# Side-chain swaps in a minibinder against a DUF3006 protein

## The starting design and its pose

The starting design was a 72-residue minibinder modelled against a DUF3006 domain-containing protein from Thermotogota. The target sequence may represent one domain of that protein. All structures and binding effects described here were predicted by computation, and none was measured.

Target sequence: MSDCEKLLEKIAERFGCKVWVCEKIGKRISHIPGLKAGEERFLPPMVGFEDEKYVVFVQADEMSDQLKDMCEKVIECVRSDRKDRTPPRKGDS

Starting design: QKISISERNGIVWVDIENVKSEKELERLAKRIARKIFLKYGKKVKRVFVFAKNIGIMYDEDGTFESWEKMLN

In silico complex, binder last:
Amino acid sequence: MSDCEKLLEKIAERFGCKVWVCEKIGKRISHIPGLKAGEERFLPPMVGFEDEKYVVFVQADEMSDQLKDMCEKVIECVRSDRKDRTPPRKGDS
Amino acid sequence: QKISISERNGIVWVDIENVKSEKELERLAKRIARKIFLKYGKKVKRVFVFAKNIGIMYDEDGTFESWEKMLN
């Protein structure tokens, strides 16, 4: 189990929520396989945290500041893990 | 075809069952998002339309001309 998956399970247990991570490519959003934790809720998902490449969705009763901070840490984890596998695409400007 | 729609804080979530391709998802999502933005205007900030693990995000605030161009 990856560190990012372990973090998601910790979030799900601590906050009693369902949490998962999607990758953004333009307007298209795909769930990243394995990056989910917690049981399905009958609540509209909320955005826990997002950046240009990723979004963390949460189904919880409330979105506390602590939960938001943990979702940000998830994205930091995912960016770190995937940057080791993705070539840089920045040019000089 | 089963379509679930919910809203929270200006974000609309649409889940569509039995979508057979990503192209079909895109066509359905554009149609649904257009209707939502036209009906609710600036009260809706974002629409997510999902089929299983794949979705499309729409974050325009409902200029009618923009949505007409996206459907064509």

The binder's fourth strand lay alongside a target strand. Backbone hydrogen bonds joined binder Gly55 to target Ile29 and binder Met57 to target Lys27, and Asn53, in the preceding binder loop, extended the pairing to target His31. Among the side chains, binder Ile56 rested on target Lys27, while binder Phe48 and Phe50 covered a hydrophobic patch around target Ile29 and Phe57.

Binder Ser6, Arg8 and Trp13 met the target stretch from Pro44 to Met46. Salt bridges linked binder Glu22 to target Arg28 and binder Arg46 to target Glu50.

## The binder's sheet and first loop

The first candidate carried N9Q, and its predicted effect was neutral. Asn9, in the binder's first loop, had no stable contact with the target, and the longer glutamine only grazed target Met46. The starting design was retained.

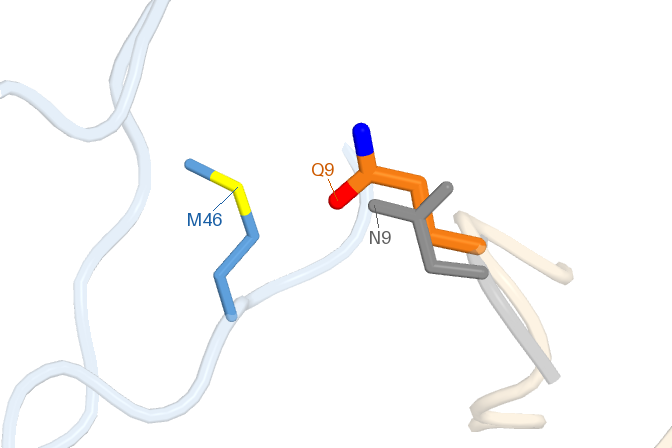
The N9Q swap is shown near target Met46, with the old side chain in gray, the new one in orange and the target in blue. Only one of the repeated predictions is pictured each time, with dashes for its possible hydrogen bonds; only those that persist from model to model count as bonds in the text.

The swap F48W had a negative predicted effect and was dropped. From the binder's third strand, Phe48 had packed against target Ile29, Val47 and Phe57, whereas the tryptophan candidate could not be placed reliably. The larger indole may have been too bulky for a patch that accommodated a phenyl ring.

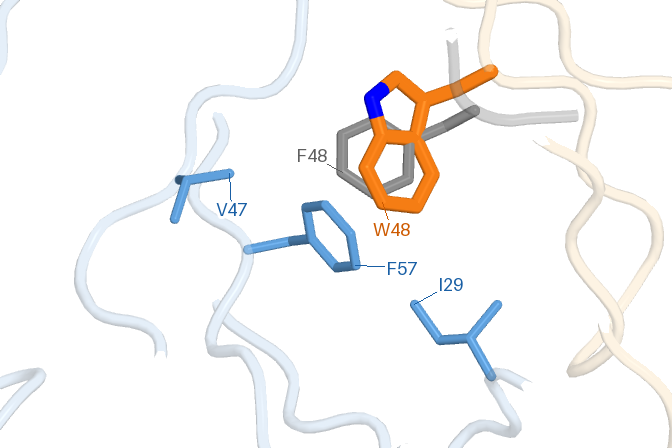
The F48W swap is shown with target Ile29, Val47 and Phe57.

With Y58F, on the fourth strand, the prediction was essentially unchanged. Binder Tyr58 had only brushed target Lys27, and phenylalanine made no lasting contact. The hydroxyl apparently contributed little in this design, and tyrosine stayed.

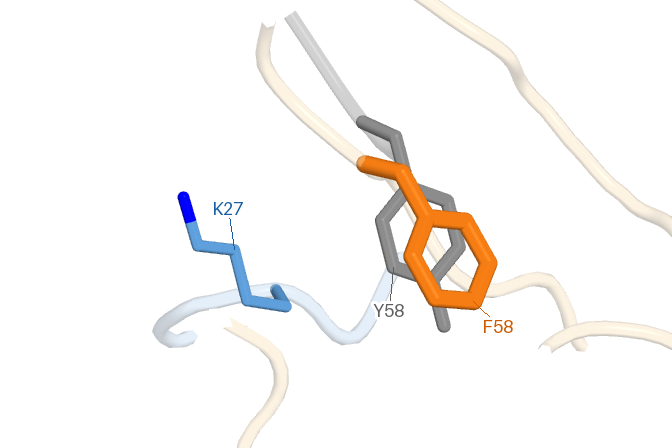
The Y58F swap is shown beside target Lys27.

E7H and R8E were tried together, and the predicted effect was negative. In the binder's first loop, Glu7 had lightly touched target Pro44, while Arg8 had lain against target Pro44 and Met46 and hydrogen-bonded to the backbone of target Ala60 and Asp61. The candidate had no dependable pose and was discarded. Glutamate cannot replace arginine as a hydrogen-bond donor, which offered a possible explanation, but neither swap was tested alone.

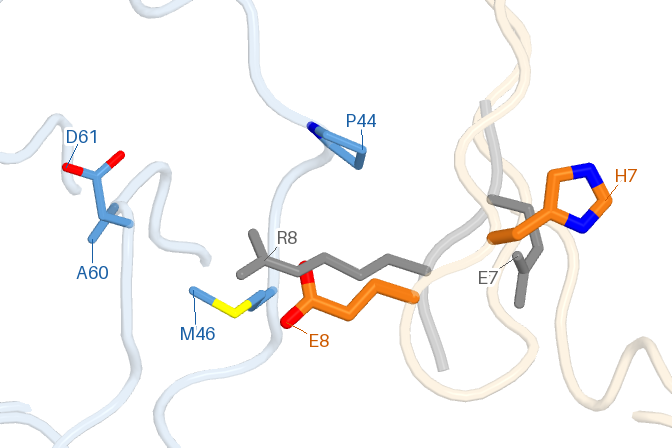
The E7H and R8E candidate is laid onto the earlier design's pose, with target Pro44, Met46, Ala60 and Asp61.

## The strand facing target Lys27 and Arg28

I54V made no appreciable difference to predicted binding. At the start of the binder's fourth strand, Ile54 had skimmed target Ile29 and Ser30, and the smaller valine leaned on target Arg28 instead. Both side chains are beta-branched and suit a strand, which may have made them interchangeable. The swap was not kept.

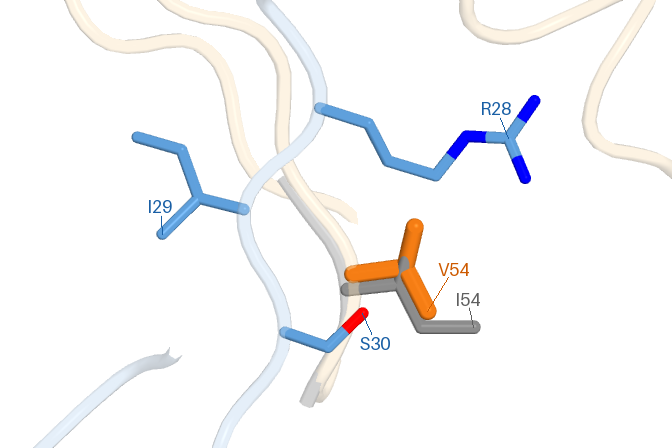
The I54V swap is shown with target Arg28, Ile29 and Ser30.

For I56F, the predicted effect was large and positive. Binder Ile56 had packed only on target Lys27, but phenylalanine reached both Lys27 and Arg28, and binder Tyr58 now settled against that lysine too. Lysine and arginine carry their charges on long hydrocarbon stems, and a broad aromatic ring probably covered these better than isoleucine had. This candidate became the best design so far.

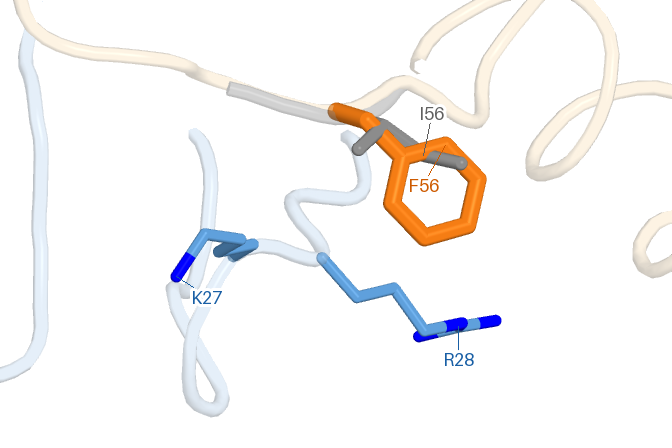
The I56F swap is shown against target Lys27 and Arg28.

F56L, at the same position, had a strongly negative predicted effect. Where the ring had spanned target Lys27 and Arg28, leucine left the binder without a well-defined placement. Both aliphatic residues had now fared much worse than phenylalanine, suggesting that ring size or flatness mattered beyond hydrophobicity. Phe56 remained in the binder.

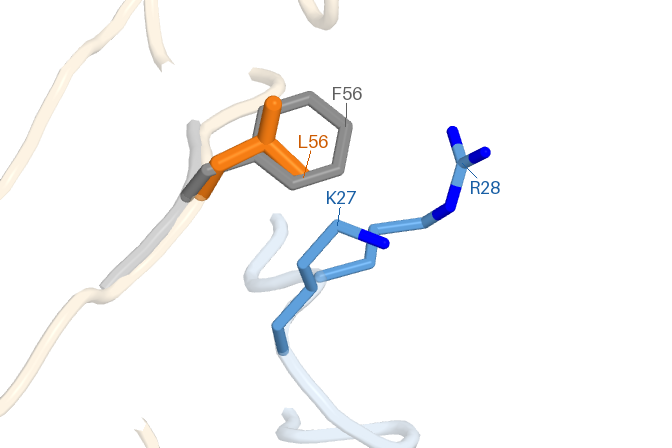
The F56L swap is shown with target Lys27 and Arg28.

## The margins of the interface

The next candidate combined N9Q with T63A, and the predicted effect was positive. Binder Gln9 again just reached target Met46, which asparagine had not, while alanine in the second helix gave up the faint contact between binder Thr63 and target Lys27. These small changes did not explain the gain. N9Q had been neutral alone, but in a design lacking Phe56, so neither swap could be credited with certainty. Both were carried forward.

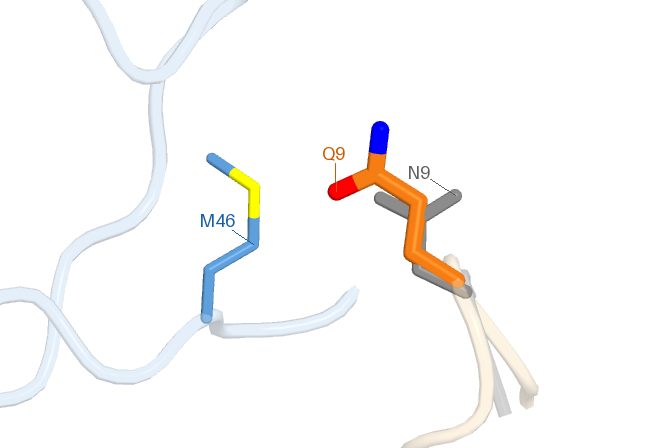
The N9Q swap is shown next to target Met46.

W67D gave a positive predicted effect and joined the best design so far. Neither tryptophan nor aspartate at this binder loop position held a contact with the target. Elsewhere, binder Phe50 gained packing on target His31 and lost it on target Phe57. Replacing a bulky aromatic with a small charged residue may have altered how the binder settled, although the contacts offered no direct explanation.

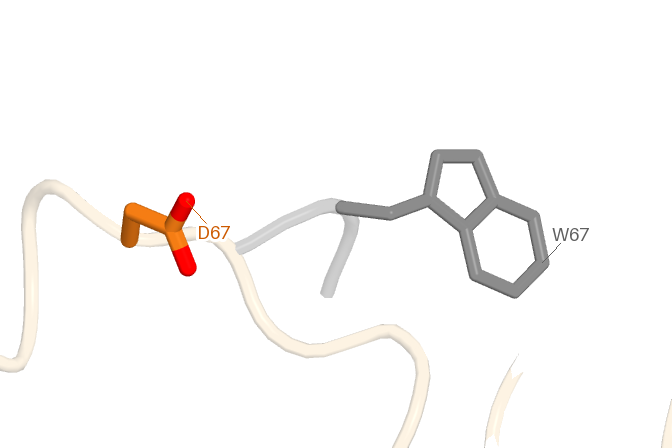
The W67D swap is shown with the old binder laid onto the new pose and no target residue close enough to draw.

The predicted effect of D61A was negligible. This position in the binder's second helix did not engage the target as either aspartate or alanine, consistent with its charge mattering little to the interface. The swap was set aside.

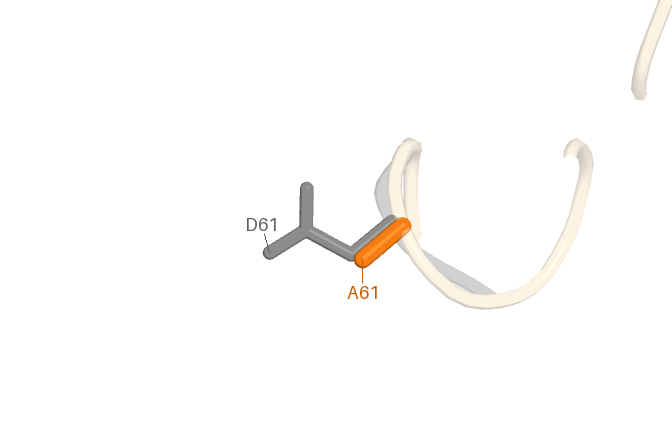
The D61A swap is shown, with no target residue near enough to include.

## The paired strand and the sheet around it

Together, G55S and E65F had a large negative predicted effect. Binder Gly55 had made a backbone hydrogen bond with target Ile29, and binder Glu65, in a loop, had by this stage formed a salt bridge with target Lys27. No reliable pose emerged for the candidate. Serine may have crowded the paired strands, or the loss of the charge pair may have been costly, but the two could not be separated. Neither swap was kept.

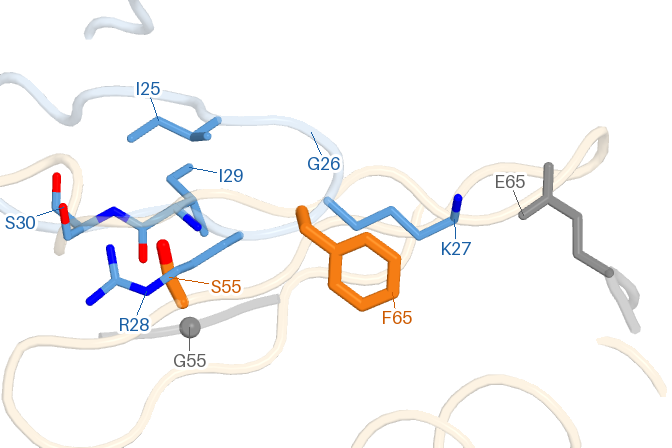
The G55S and E65F candidate is laid onto the earlier design's pose, with target residues Ile25 through Ser30.

Another pair, M57F and Y58D, was strongly negative in its predicted effect. Binder Met57 had packed against target Lys24, Lys27 and Ile29 while hydrogen-bonding to the Lys27 backbone, and binder Tyr58 had rested on the same lysine. The candidate's position on the target was uncertain, and it was rejected. A rigid ring may not have fitted where flexible methionine did, and aspartate generally suits strands poorly, so either swap could have been responsible.

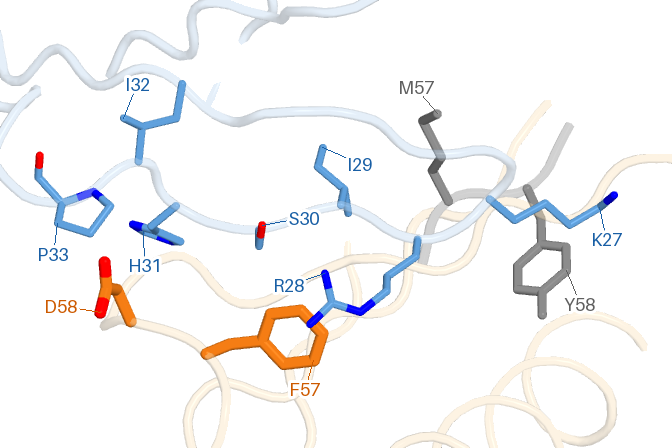
The M57F and Y58D candidate is laid onto the earlier design's pose, with target residues Lys27 through Pro33.

V12A produced a positive predicted effect. Neither valine nor alanine at this site on the binder's second strand made steady contact with the target, but nearby contacts rearranged. Binder Ser4 took over from Ser6 and Arg8 on target Pro44. Binder Gln9 replaced Arg8 against target Met46 and gained a hydrogen bond to the backbone of target Val47. The smaller side chain may have let the first two strands and their loop sit differently. This candidate became the best design so far.

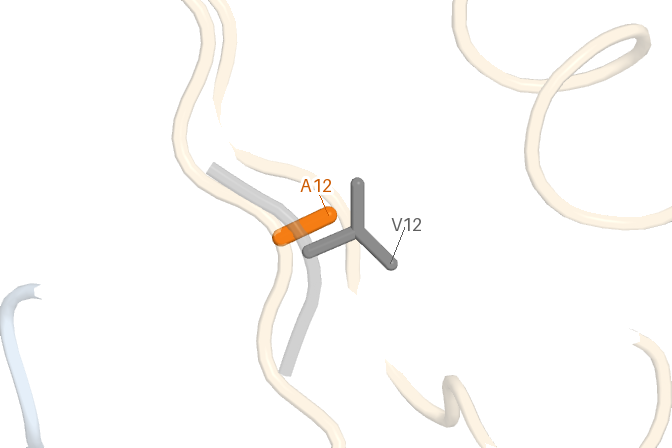
The V12A swap is shown, with no target residue within drawing distance.

For Y58E, the predicted effect was negative. Glutamate preserved the packing that tyrosine had made on target Lys27 and added a salt bridge to it, but neighboring binder Met57 lost its packing on target Lys24 and Lys27. The new charge pair apparently did not compensate for that loss, and tyrosine was retained.

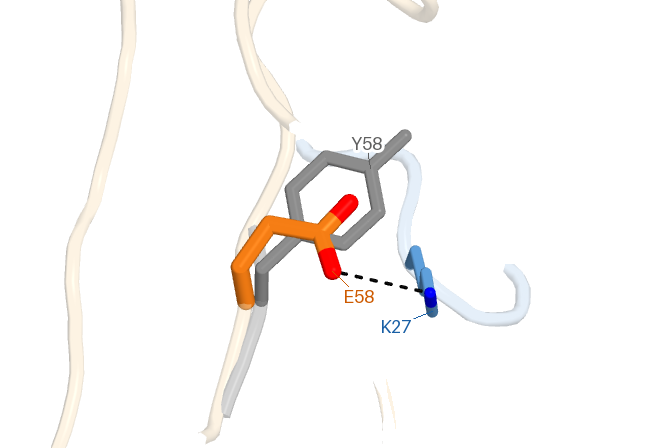
The Y58E swap is shown beside target Lys27.

I54Q left the prediction about where it was. Binder Ile54 by now packed on target Arg28, whereas glutamine made only glancing contact with target Arg28, Ile29 and Ser30. Binder Arg46 also came close to the like-charged target Lys24. Taken with the earlier valine candidate, this suggested a tolerant position, and isoleucine stayed.

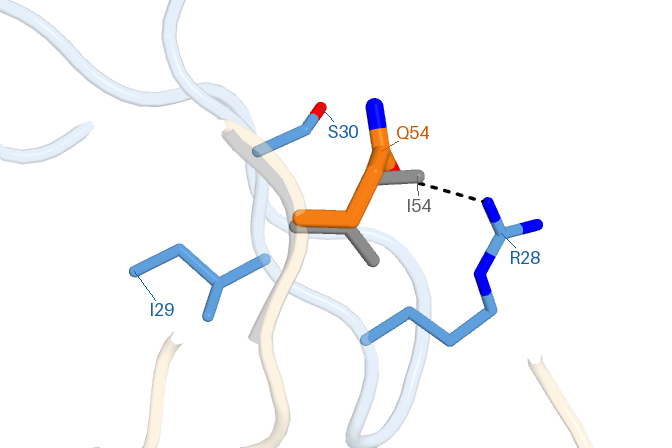
The I54Q swap is shown with target Arg28, Ile29 and Ser30.

## The aromatic face of the binder's sheet

The swap F50V was neutral in its predicted effect and was not adopted. On the binder's third strand, Phe50 had contacted target Cys22, Ile29 and His31, while valine scarcely reached Ile29. The contacts did not explain why losing so much packing cost so little.

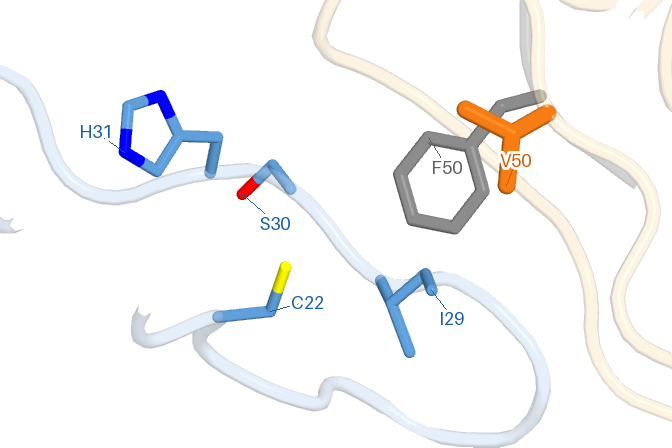
The F50V swap is shown with target Cys22, Ile29, Ser30 and His31.

Combining W13I with N53S had a negative predicted effect. On the binder's second strand, Trp13 had packed against target Trp20, Pro45 and Phe57, and isoleucine no longer reached Trp20. Binder Ser53 kept both the backbone hydrogen bond and the packing that asparagine had made with target His31, while binder Arg46 again approached target Lys24. The lost aromatic contact was a plausible cause, although no candidate isolated it. Both swaps were dropped.

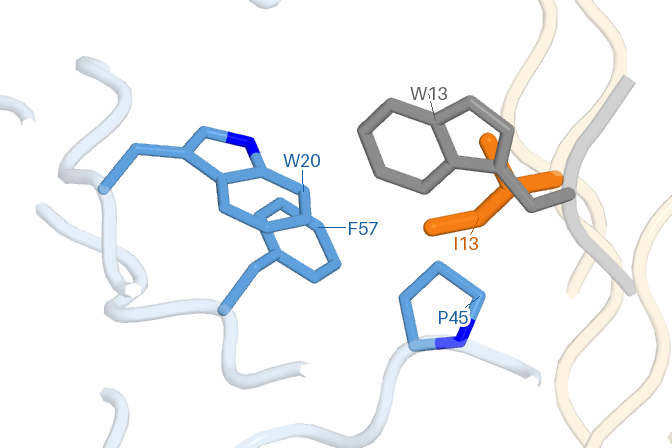
The W13I swap is shown with target Trp20, Pro45 and Phe57.

## The whole interface

The best design overall carried N9Q, V12A, I56F, T63A and W67D. Relative to the starting design, their combined predicted effect was large and positive.

Final design: QKISISERQGIAWVDIENVKSEKELERLAKRIARKIFLKYGKKVKRVFVFAKNIGFMYDEDGAFESDEKMLN

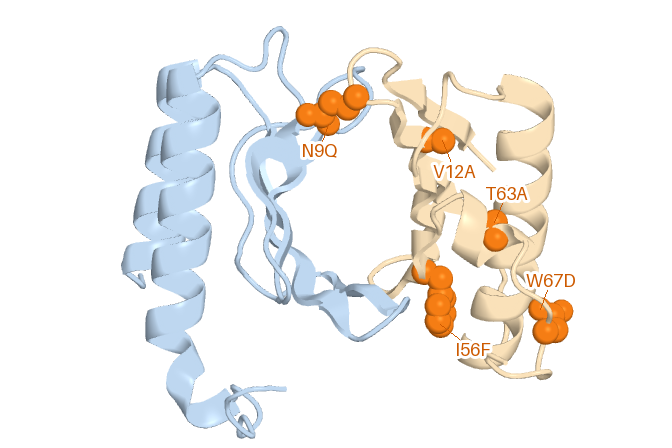
The final complex is shown with the target in pale blue, the binder in pale orange and the side chains that differ from the start as orange spheres.

The predictions favored a binder that paired its backbone with target Lys27, Ile29 and His31 and covered the adjoining side chains. The clearest preference was for phenylalanine at binder position 56, across target Lys27 and Arg28. They also favored phenylalanine over tryptophan at binder position 48, against target Ile29 and Phe57, and tyrosine over glutamate at position 58. Away from direct contact, alanine at binder position 12 and aspartate at 67 helped, while positions 50, 54 and 61 tolerated the swaps tried.

Evidence from paired swaps was less specific, but supported keeping the binder's small Gly55, flexible Met57, large aromatic Trp13, basic Arg8 and acidic Glu65, along with Gln9 and Ala63. The predictions argued against aliphatic replacements for binder Phe56, extra bulk at position 48, and trading packing around target Lys24 and Lys27 for an added salt bridge.